# Editing a minibinder against an RlpA-like protein

The target is the RlpA-like protein double-psi beta-barrel domain-containing protein from Tieghemiomyces parasiticus.

Target sequence: MTSILTPPIVAATKTVPAFRQEDHVMVGSCNIRCEPGSLWISLGSAEMQNPPNPNSNPKCGKLATVTFDGGPPLNLTITDTCDDCGHNGYAVAVSGAAAKALGPKFMALDRPDITYSINS

Starting binder: MIKIKALNELKTLEEKKEYLKEVEKEFEKLKKELKVSESVLNNREFFQKVKSEYGYPIYSLYPGDDPLPVLIALYNMKGALKQLIKELEQ

Folding the sequences together gives this model.
Amino acid sequence: MTSILTPPIVAATKTVPAFRQEDHVMVGSCNIRCEPGSLWISLGSAEMQNPPNPNSNPKCGKLATVTFDGGPPLNLTITDTCDDCGHNGYAVAVSGAAAKALGPKFMALDRPDITYSINS
Amino acid sequence: MIKIKALNELKTLEEKKEYLKEVEKEFEKLKKELKVSESVLNNREFFQKVKSEYGYPIYSLYPGDDPLPVLIALYNMKGALKQLIKELEQ
């Protein structure tokens, strides 16, 4: 018996501006240490919906799937919250390594739009 | 003063448990010194004030800085470690 039921509802995809971050060691709102070269994303405050203890946000450590300009998807670890990225709290920041992986067209633009969804 | 560590710097369950003991000890000490109750620490307005002034003060703060961000970091780490340990022991 194959499952023919509709798949579980996943978060809708969003297209938002993305900031590039420097490729350096960091610890964000999830209390996860990220080394240079790691693939992480900082989600906007409206998406993160941090509880009073942001270290316990259930999104911490989960993956967001990011695409740029119809290119191949890139999985980024959710590690931080960007309170000031804008776009009504939905713009994001991506690690320097993630930006490089999205490609030279992404790197050439100031705040390119990306499309993301959150996977459990 | 306790050295602040990120959650993923604690590799084993035993490391998490040992660090939790240190976090709890320092949290209780600092909570008493600052005369801050847990009801205040759970207050949404207090949390937003600390966040707006200090961000998420969990790693980049050093001993000897403003002790209130340190207390908040210990409180958050204490809660997250307890939850993580509980999940790992199930």
């Amino acid at each position: 018996m194959t499952s023919i039921l509709t798949p579980p509802i996943v978060a809708a995809t969003k297209t938002v501006p993305a900031f590039r971050q420097e490729d350096h060691v960091m610890v964000g709102s999830c209390n996860i240490r990220c080394e240079p070269g790691s693939l992480w994303i900082s989600l906007g405050s409206a998406e993160m919906q941090n509880p009073p203890n942001p270290n316990s946000n259930p999104k911490c450590g989960k993956l967001a799937t990011v695409t740029f300009d119809g290119g191949p998807p890139l999985n980024l670890t959710i590690t931080d919250t960007c309170d000031d990225c804008g776009h009504n709290g939905y713009a994001v920041a991506v690690s320097g390594a993630a930006a490089k992986a999205l490609g030279p067209k992404f790197m050439a633009l100031d705040r390119p739009d990306i499309t993301y969804s959150i996977n459990s | 003063m306790i050295k602040i560590k990120a959650l993923n710097e604690l590799k084993t369950l035993e490391e998490k448990k040992e660090y939790l003991k240190e976090v709890e000890k320092e949290f209780e000490k600092l909570k008493k010194e600052l005369k801050v109750s847990e009801s205040v620490l759970n207050n949404r307005e207090f949390f937003q004030k600390v966040k707006s002034e200090y961000g998420y003060p969990i790693y980049s703060l050093y001993p000897g800085d403003d002790p209130l961000p340190v207390l908040i970091a210990l409180y958050n780490m204490k809660g997250a470690l307890k939850q993580l340990i509980k999940e790992l022991e199930q």

All structures and effects on binding here are a computer model's predictions, not measurements.

## K51Y and I58L

Q: What happens when the binder takes K51Y in helix 3 and I58L in a loop?

A: Binding is predicted to diminish sharply. In the parent, the best design so far, K51 forms a salt bridge with target D83 and I58 rests against target V27. The variant has no reliable placement on the target, so neither edit can be singled out.

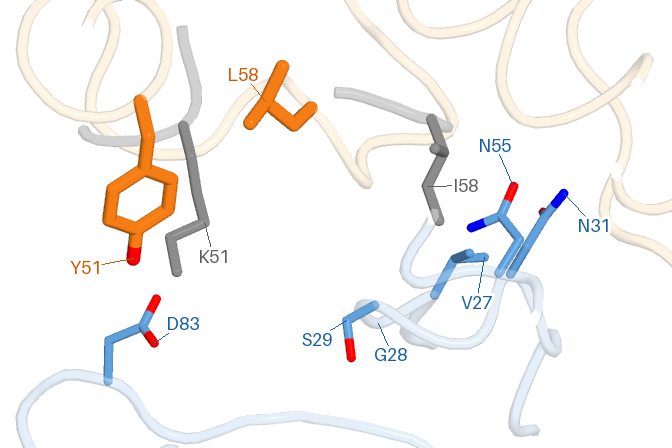
K51Y and I58L overlaid on the parent's pose near target V27 and D83, with old side chains gray, new ones orange and target residues blue. Each close-up shows one of several predicted models, with close polar atoms joined by dashes; a bond that most other predictions lack is treated as absent in the text.

## N8P and K51H

Q: How does the loop edit N8P fare with K51H?

A: The predicted loss is large, with no dependable pose. Binder N8 lies against target I32 and R33 and hydrogen-bonds to the R33 backbone. Proline lacks that side-chain amide, and mostly neutral histidine probably replaces lysine's salt bridge poorly.

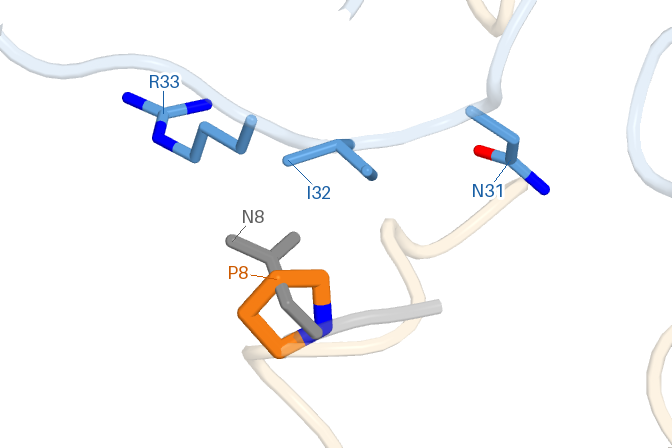
N8P overlaid on the parent's pose, beside target I32 and R33.

## R44A and K51Y

Q: What if K51Y comes with R44A, also in helix 3?

A: This pair is predicted to boost binding, and the variant becomes the parent. Binder Y51 trades the salt bridge for a hydrogen bond to the backbone of target P52 and contact with P54, plausibly because aromatic rings suit proline surfaces. Position 44 has no lasting contact before or after. Still, Y51 also appears in the losing I58L variant, so the credit belongs to the pair.

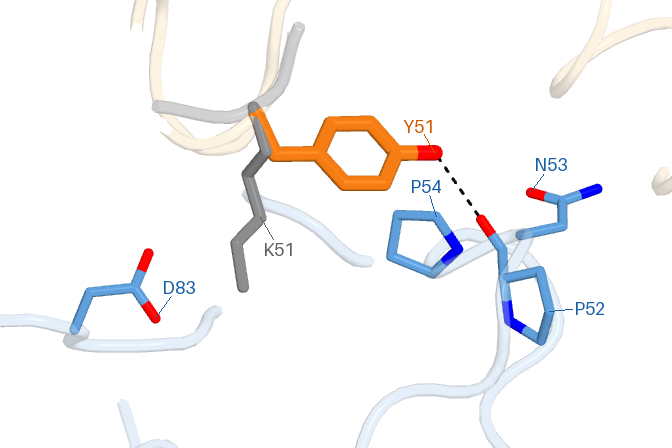
K51Y with target P52, P54 and D83.

## N8L and Y51F

Q: What comes of removing polar groups with N8L and Y51F?

A: A much weaker binder is expected, and its placement is uncertain. Leucine cannot make N8's hydrogen bond to target R33, nor phenylalanine Y51's to target P52. Either loss could matter.

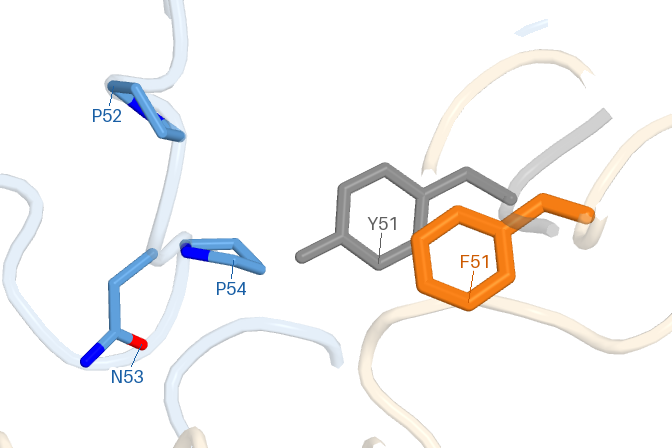
Y51F overlaid on the parent's pose, near target P52 and P54.

## Y51K and L61E

Q: How does the reversal Y51K do alongside the loop edit L61E?

A: It is a predicted loss. Binder K51 regains the salt bridge with target D83 but gives up P52 and P54, while neither L61 nor E61 holds a contact. This suggests tyrosine suits the site better, though E61 may contribute.

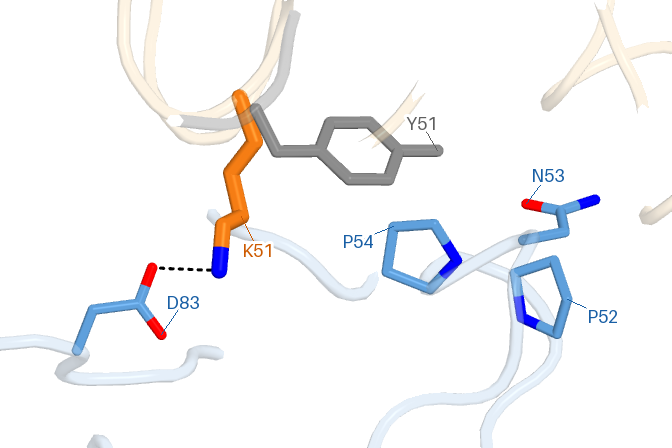
Y51K with target P52, P54 and D83.

## L7G and F47D

Q: What follows from L7G in a loop and F47D in helix 3?

A: Predicted binding falls steeply, leaving no trustworthy pose. Binder L7 presses against target N31, and their backbones share a hydrogen bond. Glycine removes the side chain and may loosen the loop. Binder F47 only grazes target P52 in this parent, but aspartate could unsettle its helix.

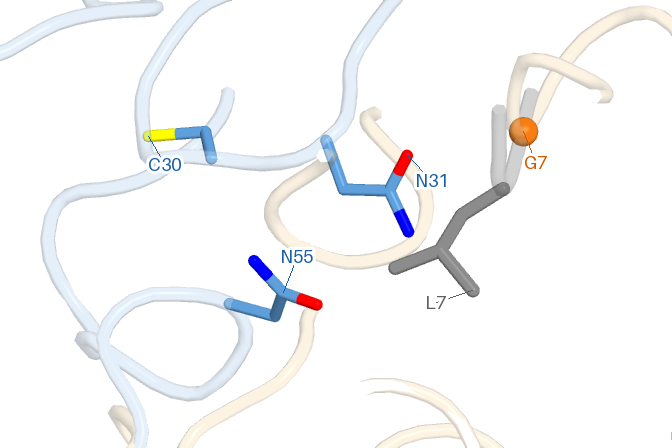
L7G overlaid on the parent's pose, near target C30 and N31.

## N8Y and N76T

Q: What about replacing two asparagines, through N8Y and, in helix 4, N76T?

A: The variant is expected to bind far more weakly, and its contacts are unresolved. Binder N8 and N76 hydrogen-bond with target R33 and N53, respectively. Tyrosine may be too bulky for the first site, and branched threonine may disturb the helix at the second.

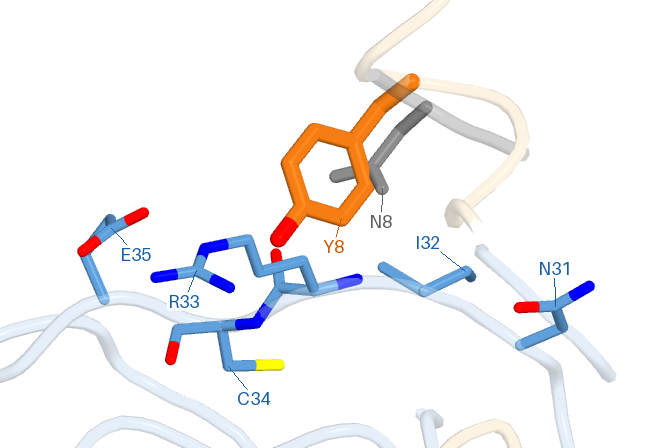
N8Y overlaid on the parent's pose, beside target I32 and R33.

## L7S and P57H

Q: Where do the polar loop edits L7S and P57H lead?

A: They are predicted to diminish binding. Binder S7 keeps the backbone bond to target N31 and swaps packing for another hydrogen bond. Binder H57 bonds to target D80, whereas P57 lies against target G28, and binder Y56 gains a backbone hydrogen bond to target D83. The new bonds apparently do not repay the lost packing or rigidity.

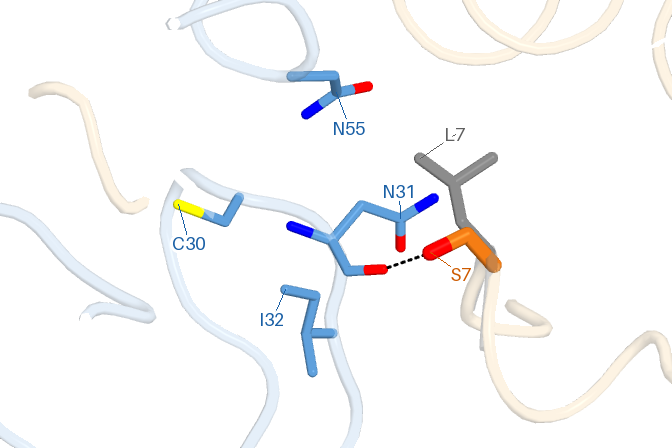
L7S with target C30, N31 and I32.

## F47Y and P57A

Q: How does P57A fare together with F47Y?

A: A large loss is predicted, with no settled pose. Alanine removes the ring that meets target G28 and may make the loop floppier. The added hydroxyl at binder position 47, near target P52, could also play a part.

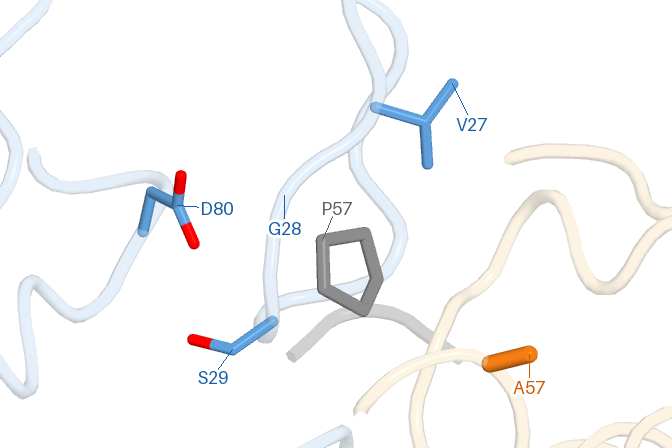
P57A overlaid on the parent's pose, near target G28 and D80.

## E9K and P57G

Q: What do the loop edits E9K and P57G do?

A: They are predicted to diminish binding greatly, and the variant cannot be placed reliably. Binder E9 lies against target R33, which could repel a lysine. Glycine at binder position 57 again removes proline's restraint.

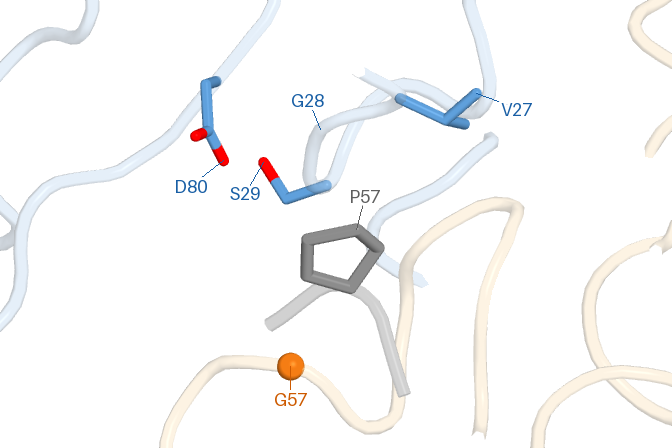
P57G overlaid on the parent's pose, near target G28 and S29.

## L7G and S60I

Q: What if L7G is paired with the loop edit S60I?

A: The result is a heavy predicted loss without a clear pose. Binder S60 has no persistent target contact. Both L7G variants fare badly, which hints that leucine's fit against target N31 matters, though neither isolates it.

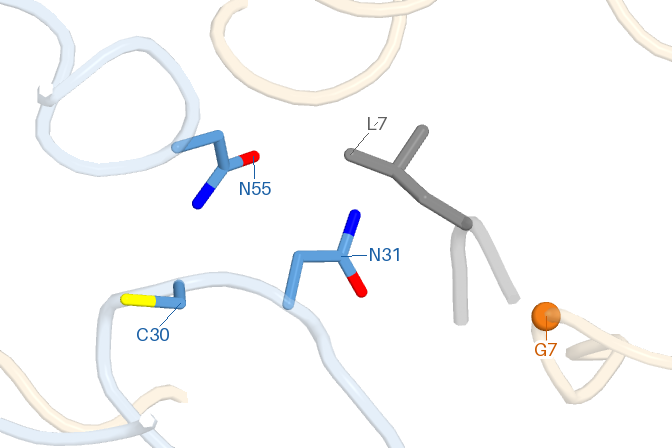
L7G overlaid on the parent's pose, near target N31 and N55.

## S60N and N76R

Q: How does the binder respond to S60N and N76R?

A: It is expected to be a much weaker binder, with uncertain contacts. Binder N76 sits against target N53 and shares a backbone hydrogen bond with it. Long, charged arginine may fit poorly there, although S60N cannot be excluded.

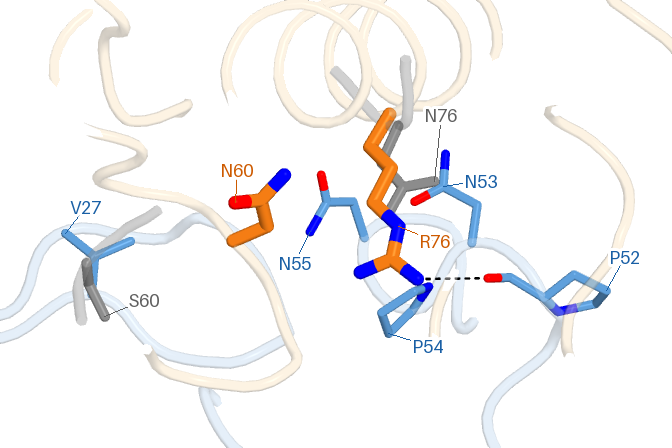
N76R and S60N with target V27, N53 and N55.

## A6E and G79P

Q: What is the effect of A6E in a loop and G79P in helix 4?

A: Predicted binding drops far below the parent's, and no firm pose emerges. Binder A6 nestles among target V27, I32 and R33, where glutamate may lack room. Binder G79 only brushes target N53, but proline could kink the helix.

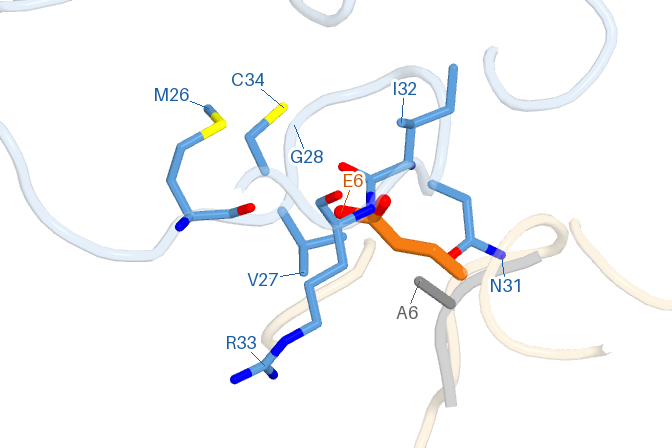
A6E overlaid on the parent's pose, among target V27, I32 and R33.

## N8E and M77Q

Q: How does N8E do with M77Q in helix 4?

A: A large loss is predicted, with no reliable pose. Despite the positive charge of target R33, glutamate cannot donate a hydrogen bond as asparagine can. Binder M77 only skims target N31 and N55, so any cost of M77Q may lie in the binder's own fold.

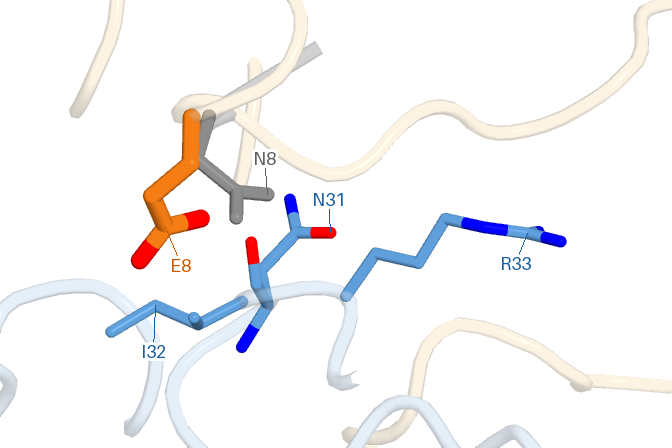
N8E overlaid on the parent's pose, beside target I32 and R33.

## Y59F and G79D

Q: What happens with the loop edit Y59F plus G79D?

A: Predicted binding is essentially unchanged, and the parent stays. Binder F59 loses tyrosine's contacts with target V27 and N31, while binder D79 gains a hydrogen bond to target N53. The effects may cancel, or both may be small.

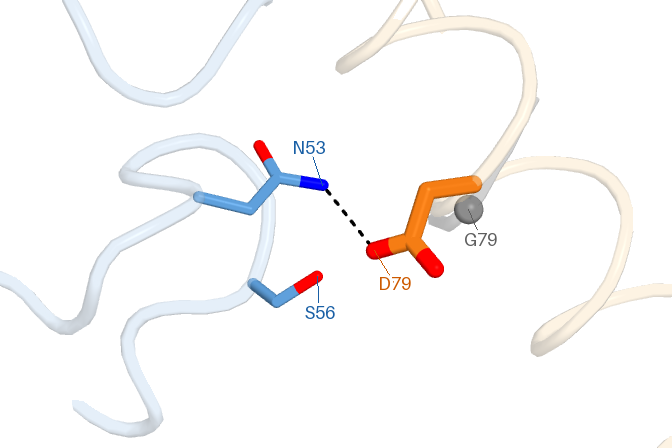
G79D with target N53 and S56.

## Y59F and N76G

Q: And if Y59F comes with N76G?

A: A far weaker binder is expected, with no dependable placement. Since Y59F is tolerated beside G79D, suspicion falls on N76G, which removes the side chain meeting target N53 and may weaken helix 4.

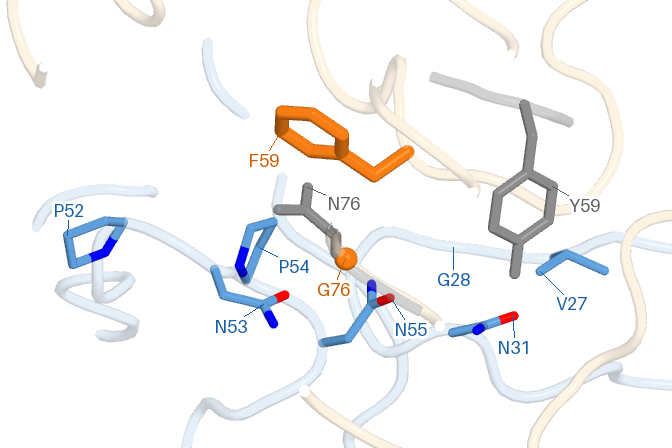
Y59F and N76G overlaid on the parent's pose, near target V27, N31 and N53.

## K5L and Y59L

Q: What do two loop leucines, K5L and Y59L, bring?

A: They bring a predicted gain, and both are kept. Binder position 5 only brushes target N31 before and after, and L59 loses tyrosine's contacts with target V27 and N31. These contacts do not explain the gain.

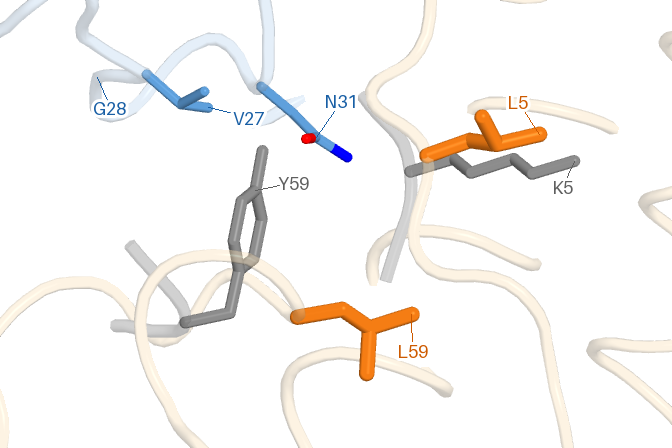
Y59L and K5L with target V27, G28 and N31.

## What the predictions favor

The best design carries K5L, R44A, K51Y and Y59L, and is expected to be a much stronger binder than the starting design.

Final binder: MIKILALNELKTLEEKKEYLKEVEKEFEKLKKELKVSESVLNNAEFFQKVYSEYGYPILSLYPGDDPLPVLIALYNMKGALKQLIKELEQ

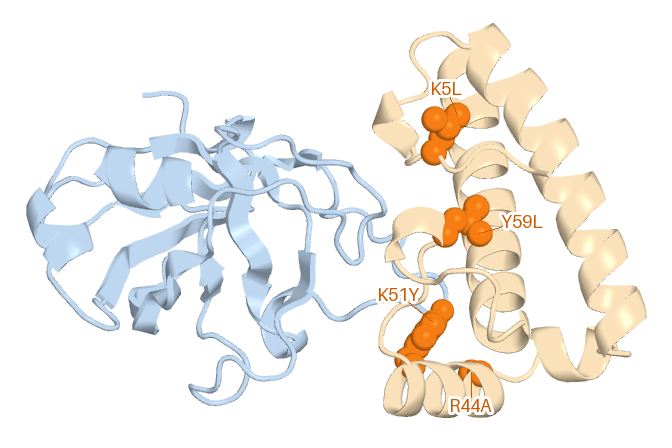
The final complex, with the target pale blue, the binder pale orange and side chains that differ from the start as orange spheres.

The modelled interface lies mostly on the target's loops. Binder residues 6 to 9 hold target N31, I32 and R33. There the predictions favor a small A6, a hydrophobic L7, the hydrogen-bonding amide of N8 and glutamate over lysine at position 9.

Two binder tyrosines combine packing with hydrogen bonds. Y51 meets target P52 and P54, while Y56, never edited, bonds to target N50 and lies against S29, P54, T81 and D83. Binder I58 covers target V27 and N31, the compact, polar N76 meets target N53, and the small A80 touches target N55.

Because the edits come in pairs, these preferences are inferences. The predictions favor keeping binder P57, and avoiding glycine at binder positions 7 and 76, proline in helix 4, and swaps that give up close packing merely to add hydrogen bonds.